# Mutating a minibinder against an Actinomycetes protease

The target is a protease from Actinomycetes, or possibly one domain of it.

Target sequence: MAPRDTFTRGTGRGSPVSVLVAGIGNVFLRDDGFGVEVARRLMRRGGLPDEAAVLDVGIRGMHLAYRLLDGCAGLLLVDTVHRDGAPGTLYRLEHDLEGTGPGAGLDGHGMDPATVLATLDGLAAVHGIDRPVDRVLVLGCEPAELDEGMGLSEVVADAVEPALVAVDEMVALLLDDTVDAGPAAALP

Starting minibinder sequence: MLLAKMEKDGVVYELDRKSSGRVALWVTLPKGKRPSPALTEEAFAFARRNGVPPPTNPPIYRIH

A model of the two together, with the target as the first chain:
Amino acid sequence: MAPRDTFTRGTGRGSPVSVLVAGIGNVFLRDDGFGVEVARRLMRRGGLPDEAAVLDVGIRGMHLAYRLLDGCAGLLLVDTVHRDGAPGTLYRLEHDLEGTGPGAGLDGHGMDPATVLATLDGLAAVHGIDRPVDRVLVLGCEPAELDEGMGLSEVVADAVEPALVAVDEMVALLLDDTVDAGPAAALP
Amino acid sequence: MLLAKMEKDGVVYELDRKSSGRVALWVTLPKGKRPSPALTEEAFAFARRNGVPPPTNPPIYRIH
């Protein structure tokens, strides 16, 4: 009994995984479970490229940091964000690896990407790993309800299907970056 | 390949063609500015002016 990763493509069966999609949030705080719901939907649906894997992280930030030590070219975090928009609004963001990122958008109740990435930097230094992640994107959803309880509000639940489309698109962009560097932050 | 770049009110808009042929739309915000529907609409107009027909994927925002 050693189920490791039902979302991992496994070694030797295809291209190495270079993009990781991580579902973030606390499913016991209503809409804060958005990222986890999206990750679970992706796992059931399948269909991401062989070079991409999905991880249901929840609030286990250290688990994510250790997984990232294996390296990945691109990381897509799916989570709630607070950008003062209408509930259910989806945002596509890039996290700035060279400076202060959008930490205000990923709230401190669960996992903060800046905190996870700082932990990862510390672990990578101890293990002699220079750059464990090349690019981080965030798919964020504005929450409506964050009270204790399970299940998404209607407006956030309605954003899940568009979020699956967004994930497909953002994964494709991250994979393109492994072939060709964009003019953006990767090639100053 | 960078197809086009525009700066307006401190916001930088970029269209980038990936080797796959896919076009990415990037919006870089100055410190303190947040994504908004108005900025997204401007990014789409920028893409249309440069021959990327709608509907395009929503922009990816780079924020400080």

All structures and outcomes here come from computational prediction, with nothing measured in an assay.

## Step 1

The binder receives S19->V, A24->G, R34->E and I60->D. In its loops, S19 grazes target V179 and D180, and R34 forms a salt bridge with target D84. In its strands, A24 rests against target L173, and I60 against target R92, L93 and L137.

The variant ranks lower, so the starting design is the current lead. No reliable complex is predicted. Placing a charge against leucines and an acid beside target D84 are both plausible causes.

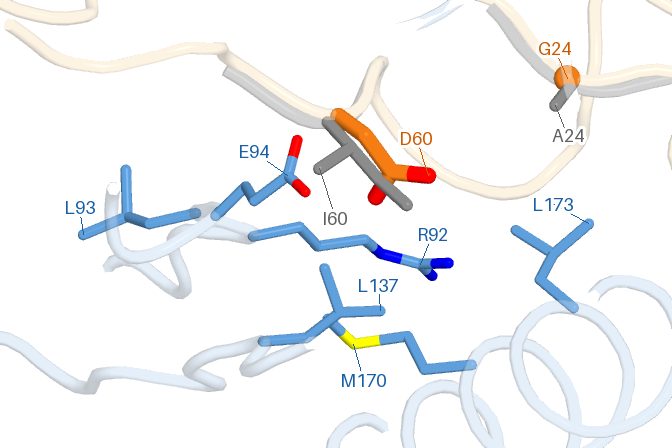
I60->D and A24->G, overlaid on the earlier pose near target R92, L93, L137 and L173, with old side chains gray, new ones orange and target residues blue. Dashes in these pictures mark polar contacts in a single prediction; some don't hold up in repeat predictions, and the text doesn't count them.

## Step 2

N57->E changes a binder loop residue lying against target E169. Y61->Q changes one in the fourth strand, whose backbone hydrogen-bonds to the backbone of target R92 and E94.

This is a poorer predicted binder, and its placement is uncertain. The new glutamate may repel target E169, while glutamine may support the strand pairing less well than tyrosine.

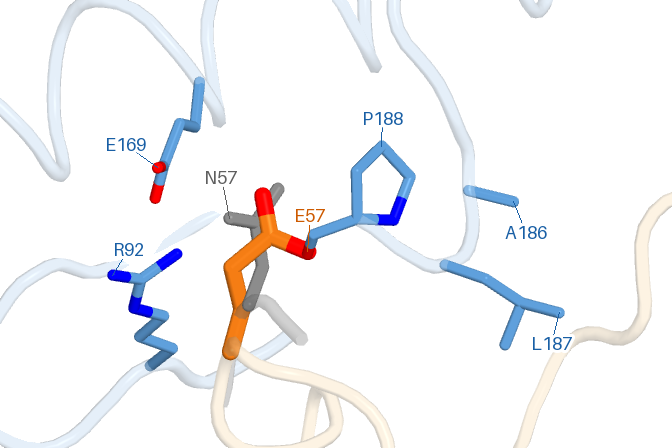
N57->E with target R92 and E169.

## Step 3

P59->L replaces a binder loop proline that only brushes target R92, and Y61->R alters the strand residue paired with target R92 and E94.

The pair ranks lower, with no dependable docking. Proline may hold the approach to the strand in shape, and arginine could bring unwelcome positive charge near target R92.

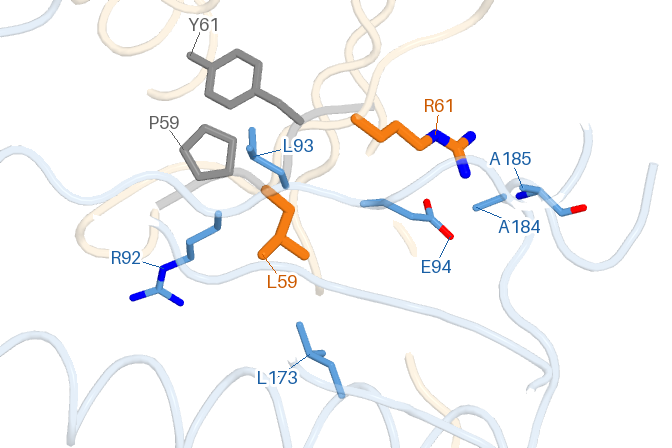
Y61->R and P59->L, overlaid on the earlier pose near target R92, L93 and E94.

## Step 4

Two binder loops change through R34->L and P59->V. R34 makes the salt bridge to target D84, while P59 has only marginal contact with target R92.

Predicted binding is poorer, and the complex is unresolved. Leucine cannot form a salt bridge, though losing the proline could matter as well.

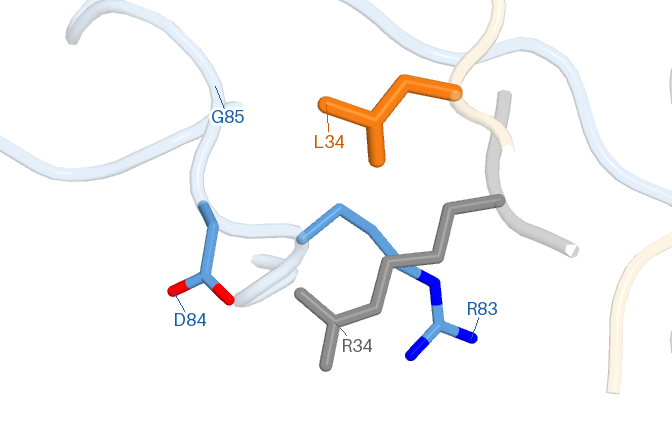
R34->L beside target R83, D84 and G85.

## Step 5

The mutations are D16->L, S20->T, P35->A and I63->V. Binder D16, in the second strand, has no lasting target contact. Among the loop residues, S20 hydrogen-bonds to target D176, P35 sits against target Y91, and I63 skims target R83, E94, D96 and T100.

The combination ranks below the current lead and yields no trustworthy pose. Losing the proline ring against the tyrosine is one of several possible explanations.

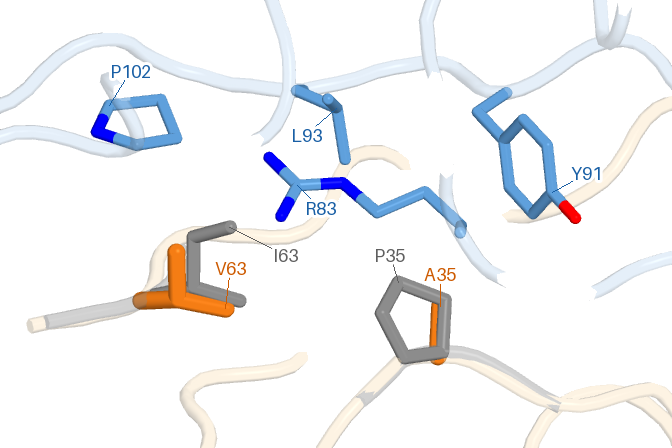
I63->V and P35->A, overlaid on the earlier pose near target R83, Y91 and L93.

## Step 6

W26->F shrinks an aromatic residue in the binder's third strand that leans on target E94 and R135. P58->G removes a loop proline resting on target R92.

The result is a better predicted binder and becomes the current lead, carrying both mutations forward. F26 hardly reaches its two target neighbors, while G58 makes a backbone hydrogen bond to target R92. Glycine's flexibility may let the loop settle closer, but neither mutation is tested alone.

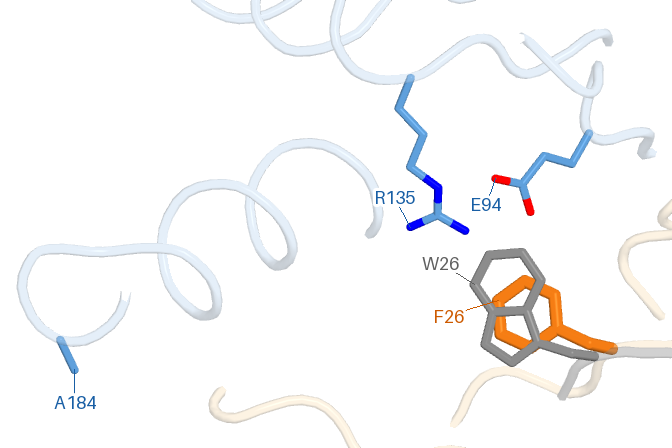
W26->F beside target E94 and R135.

## Step 7

R22->F and A24->M both lie in the binder's third strand, facing a target helix. R22 covers target A172 and L173 and forms a salt bridge with target D176. A24 touches target L173.

This variant ranks far lower, without a credible bound arrangement. The salt bridge is no longer possible, and methionine may be too large for the space alanine fills.

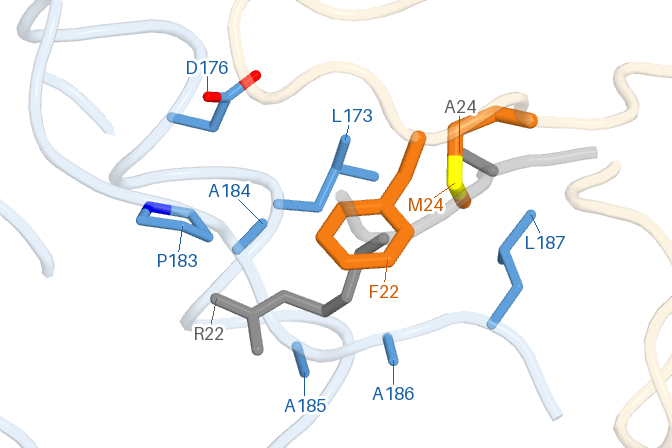
R22->F and A24->M near target L173 and D176.

## Step 8

Next come P59->K and Y61->N, at the binder proline grazing target R92 and the tyrosine paired with target R92 and E94.

A far poorer predicted binder results, with no settled pose. Asparagine is a weak strand former, and lysine gives up proline's rigidity, so either could disturb the pairing.

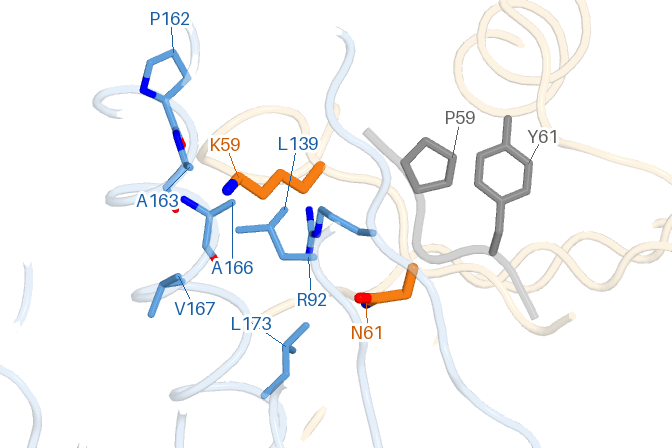
Y61->N and P59->K, overlaid on the earlier pose near target R92, A166 and L173.

## Step 9

This step combines K18->T, P37->A, N57->R and G58->I. Binder K18, in the second strand, lies against target L173 and D176 and forms a salt bridge with target D177, despite the like charge of target R135 nearby. Helical P37 has no steady contact. N57 touches target R92 and A166 and hydrogen-bonds to target E169, while G58's backbone bonds to target R92.

The design ranks lower. T18 hydrogen-bonds to target D176 but loses the salt bridge, A37 and R57 make no steady contact, and I58 only skims target L90 and R92. Binder I63 gains contact with target L93, but I60 loses it, R22 leaves target L173, and S19 loses a hydrogen bond to target D180. These scattered losses probably outweigh the gains.

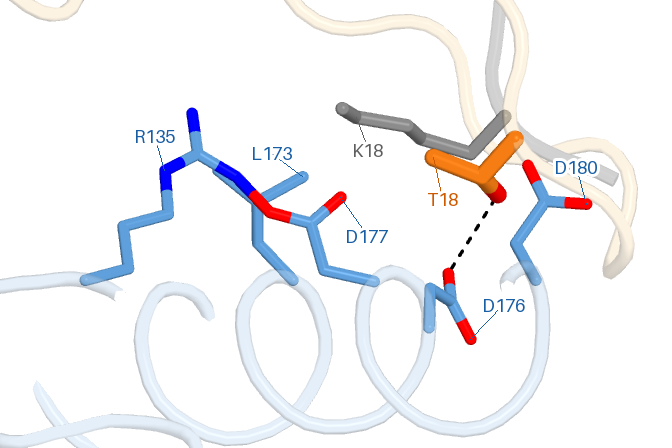
K18->T among target R135, L173, D176 and D177.

## Step 10

S19->P and P35->R alter two binder loops. In the current lead, S19 hydrogen-bonds to target D180, including through its backbone, and P35 nestles against target R83 and Y91.

The ranking falls sharply, and the binder cannot be placed with confidence. Arginine at 35 may crowd and repel target R83, although the two mutations are not separated here.

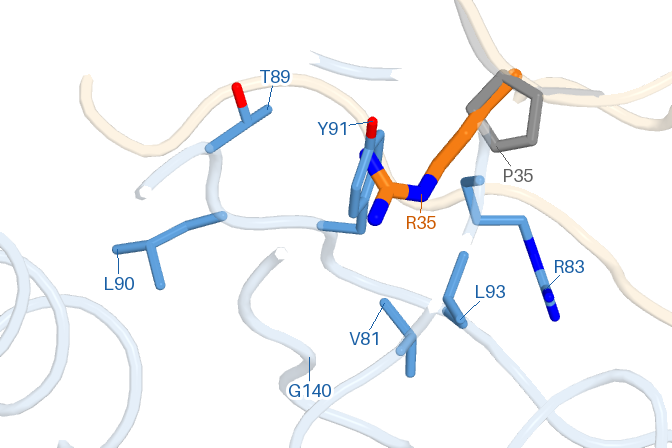
P35->R, overlaid on the earlier pose near target R83, Y91 and L93.

## Step 11

The binder takes S19->A, R22->F, P54->E and N57->R. S19 bonds to target D180, R22 spans target A172, L173 and D176, and loop residue P54 has no stable contact. N57 bonds to target E169 beside target R92 and A166.

It is a poorer predicted binder. A19 grazes target D176 and D180, F22 keeps only target L173, and E54 stays unengaged. R57 lies against target V165 and E169 without forming a salt bridge. Trading several polar bonds for simple packing may explain the decline.

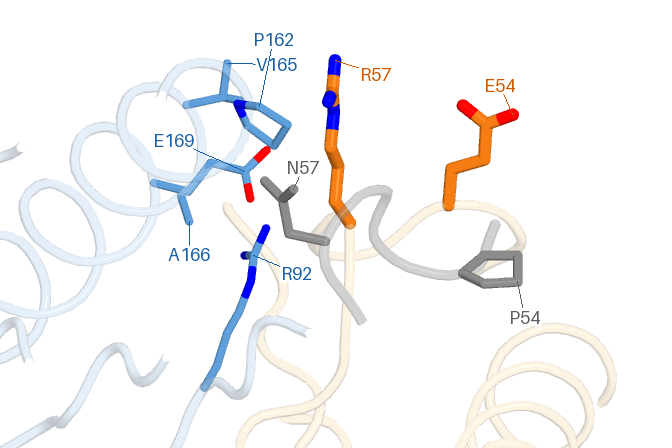
N57->R and P54->E near target R92, V165 and E169.

## Step 12

P35->Y and N57->Y put tyrosines into two binder loops. P35 contacts target R83 and Y91, and N57 contacts target R92, A166 and E169.

The current lead stays ahead, as this variant ranks lower and has no reliable pose. One or both sites may lack room for an aromatic ring.

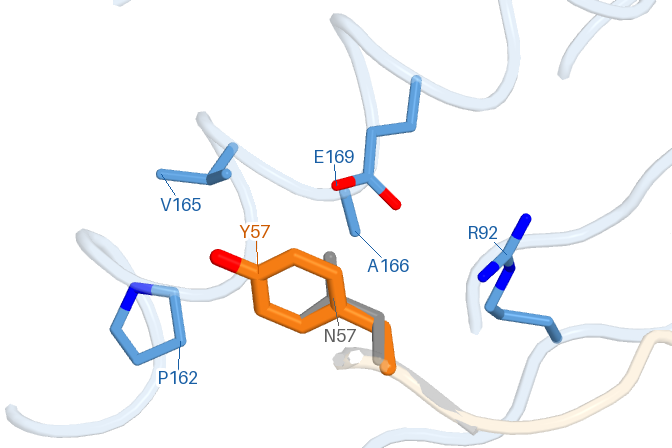
N57->Y near target R92, A166 and E169.

## Step 13

R22->Q neutralizes the binder's salt-bridge partner for target D176, which also touches target A172 and L173. P59->N replaces the proline at the edge of target R92.

The outcome is a poorer predicted binder whose position is uncertain. The lost charge could contribute, but this is also another decline in which P59 is replaced, hinting at a structural role for it.

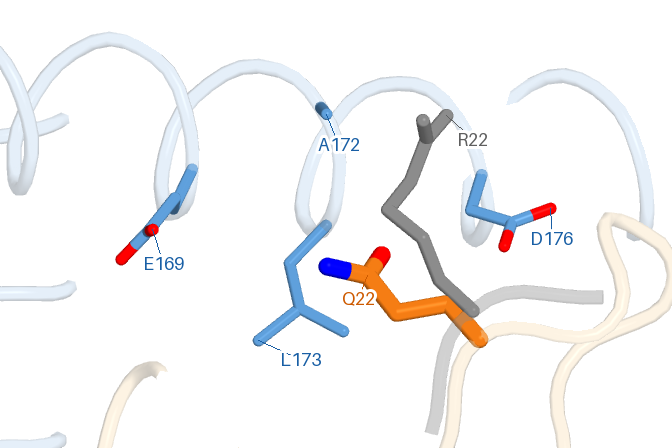
R22->Q facing target A172, L173 and D176.

## Step 14

P59->E accompanies R62->Y. Binder P59 brushes target R92, while R62, in the fourth strand, forms a salt bridge with target E94 and sits near the like-charged target R135.

Together they rank far lower, and no convincing complex emerges. Any attraction between E59 and target R92 apparently fails to offset losing the proline, the positive charge at 62, or both.

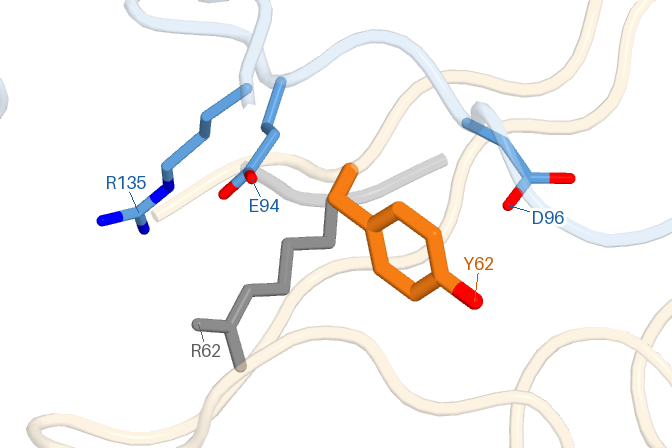
R62->Y near target E94, D96 and R135.

## Step 15

The mutations are V12->T, S19->P, G51->N and I63->E. Binder V12, in the second strand, and G51, in a loop, make no steady target contact. S19 hydrogen-bonds to target D180, and I63 lightly touches target R83, E94 and D96.

This design ranks far higher, and all four mutations pass into the current lead. E63 lies against target R83 and forms a salt bridge with it, while P19 rests on target D180 without the hydrogen bonds. T12 and N51 remain unengaged, and binder R62 loses packing against target E94 but keeps its salt bridge.

The new charge pair is the likeliest contributor, though it is not isolated. Since proline is tolerated at 19 here, P35->R becomes the stronger suspect in step 10.

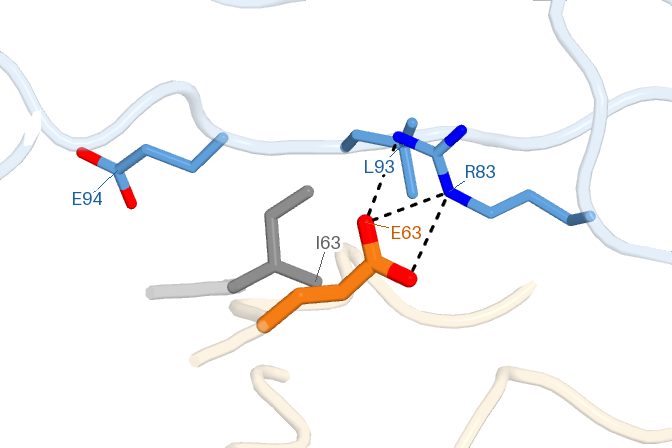
I63->E near target R83, L93 and E94.

## Step 16

R22->I, F26->M, G58->M and R62->K are made together. Binder R22 and R62 form salt bridges with target D176 and E94, respectively. F26 skims target E94 and R135, and G58 now only grazes target R92.

The ranking is about level, so the current lead is kept. Both salt bridges go, but I22 meets target A172, M58 meets target R92 and K62 meets target D96. M26 remains marginal. Binder S20 gains a backbone hydrogen bond to target D176, and N57 leaves target A166. The new contacts may compensate, suggesting that neither salt bridge is indispensable.

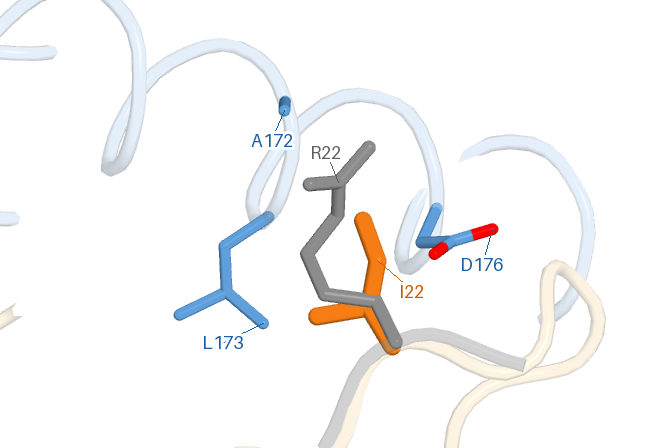
R22->I facing target A172, L173 and D176.

## Step 17

L39->I lies in the binder's first helix and P54->N in a loop. Neither original residue has a steady contact with the target.

The variant is a better predicted binder and takes over as the current lead with both mutations. Neither new side chain engages the target, although binder P35 gains contact with target R83 and N57 loses contact with target A166. The contacts do not clearly explain the improvement.

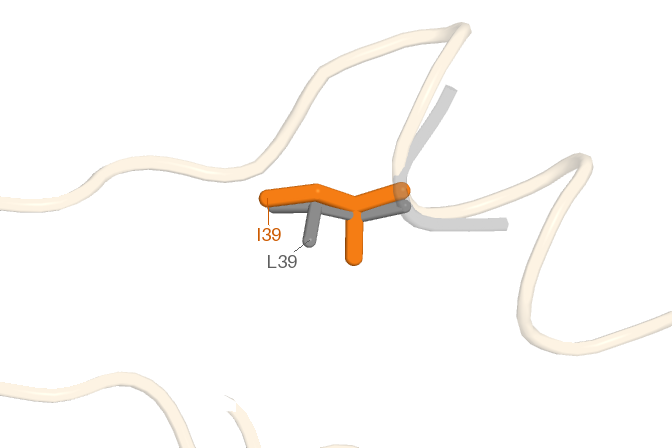
L39->I, with no target residue close enough to be drawn.

## Step 18

K18->I and N57->L make two binder positions hydrophobic. K18 lies along target L173 and D176, near target R135, and forms a salt bridge with target D177. N57 hydrogen-bonds to target R92 and the backbone of target E169, and touches target E169, M170 and L173.

These mutations rank lower and are dropped. I18 keeps the packing without the salt bridge, and L57 retains only contact with target E169. Binder P19 and F26 gain contact with target D176 and L173, respectively, but R22 loses target A172 and its salt bridge to target D176. The added hydrophobic contact seems unable to replace the polar network.

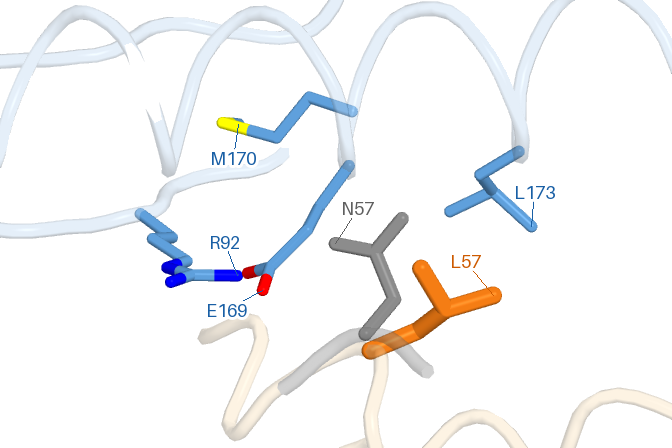
N57->L among target R92, E169, M170 and L173.

## What the predictions favor

The best design is the one from step 17, which ranks far higher than the start and has a confidently predicted interface. It carries V12->T, S19->P, W26->F, L39->I, G51->N, P54->N, P58->G and I63->E.

Final sequence: MLLAKMEKDGVTYELDRKPSGRVALFVTLPKGKRPSPAITEEAFAFARRNNVPNPTNGPIYREH

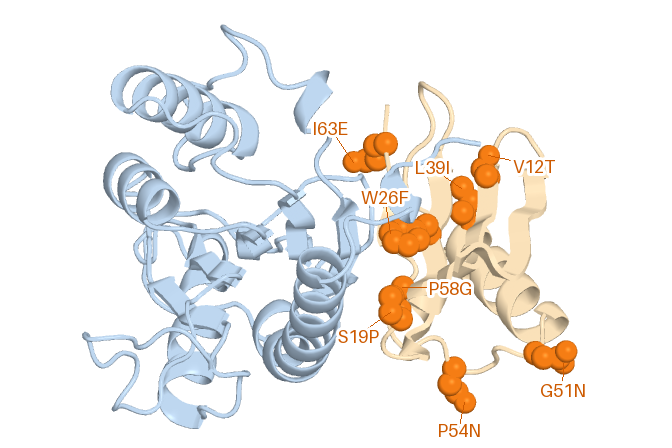
The final complex, with the target pale blue, the binder pale orange and side chains that differ from the start as orange spheres.

Every step changes several residues, so the preferences at single positions are inferences.

Along the target's strand, the predictions favor backbone pairing of binder Y61 with target R92 and E94, with hydrophobic I60 against target R92 and L93. Binder N57 links this strand to the neighboring helix, a site that seems to suit a compact side chain able to hydrogen-bond.

On that helix, binder K18 pairs with target D177 and covers target L173, while binder S20 and R22 engage target D176. Positive side chains suit R22 here and R62 opposite target E94, although a variant replacing both ranks about level.

The target's R83 and D84 loop favors complementary charges, with binder E63 meeting target R83 and binder R34 meeting target D84. Compact binder P35 fits against target R83 and Y91.

The predictions argue against acids at binder positions 34, 57 and 60, bulky residues at 24, 35 and 57, and losing the charge at 18. Every variant replacing binder P59 or Y61 also ranks lower, so both are best kept, even though P59 makes little contact of its own.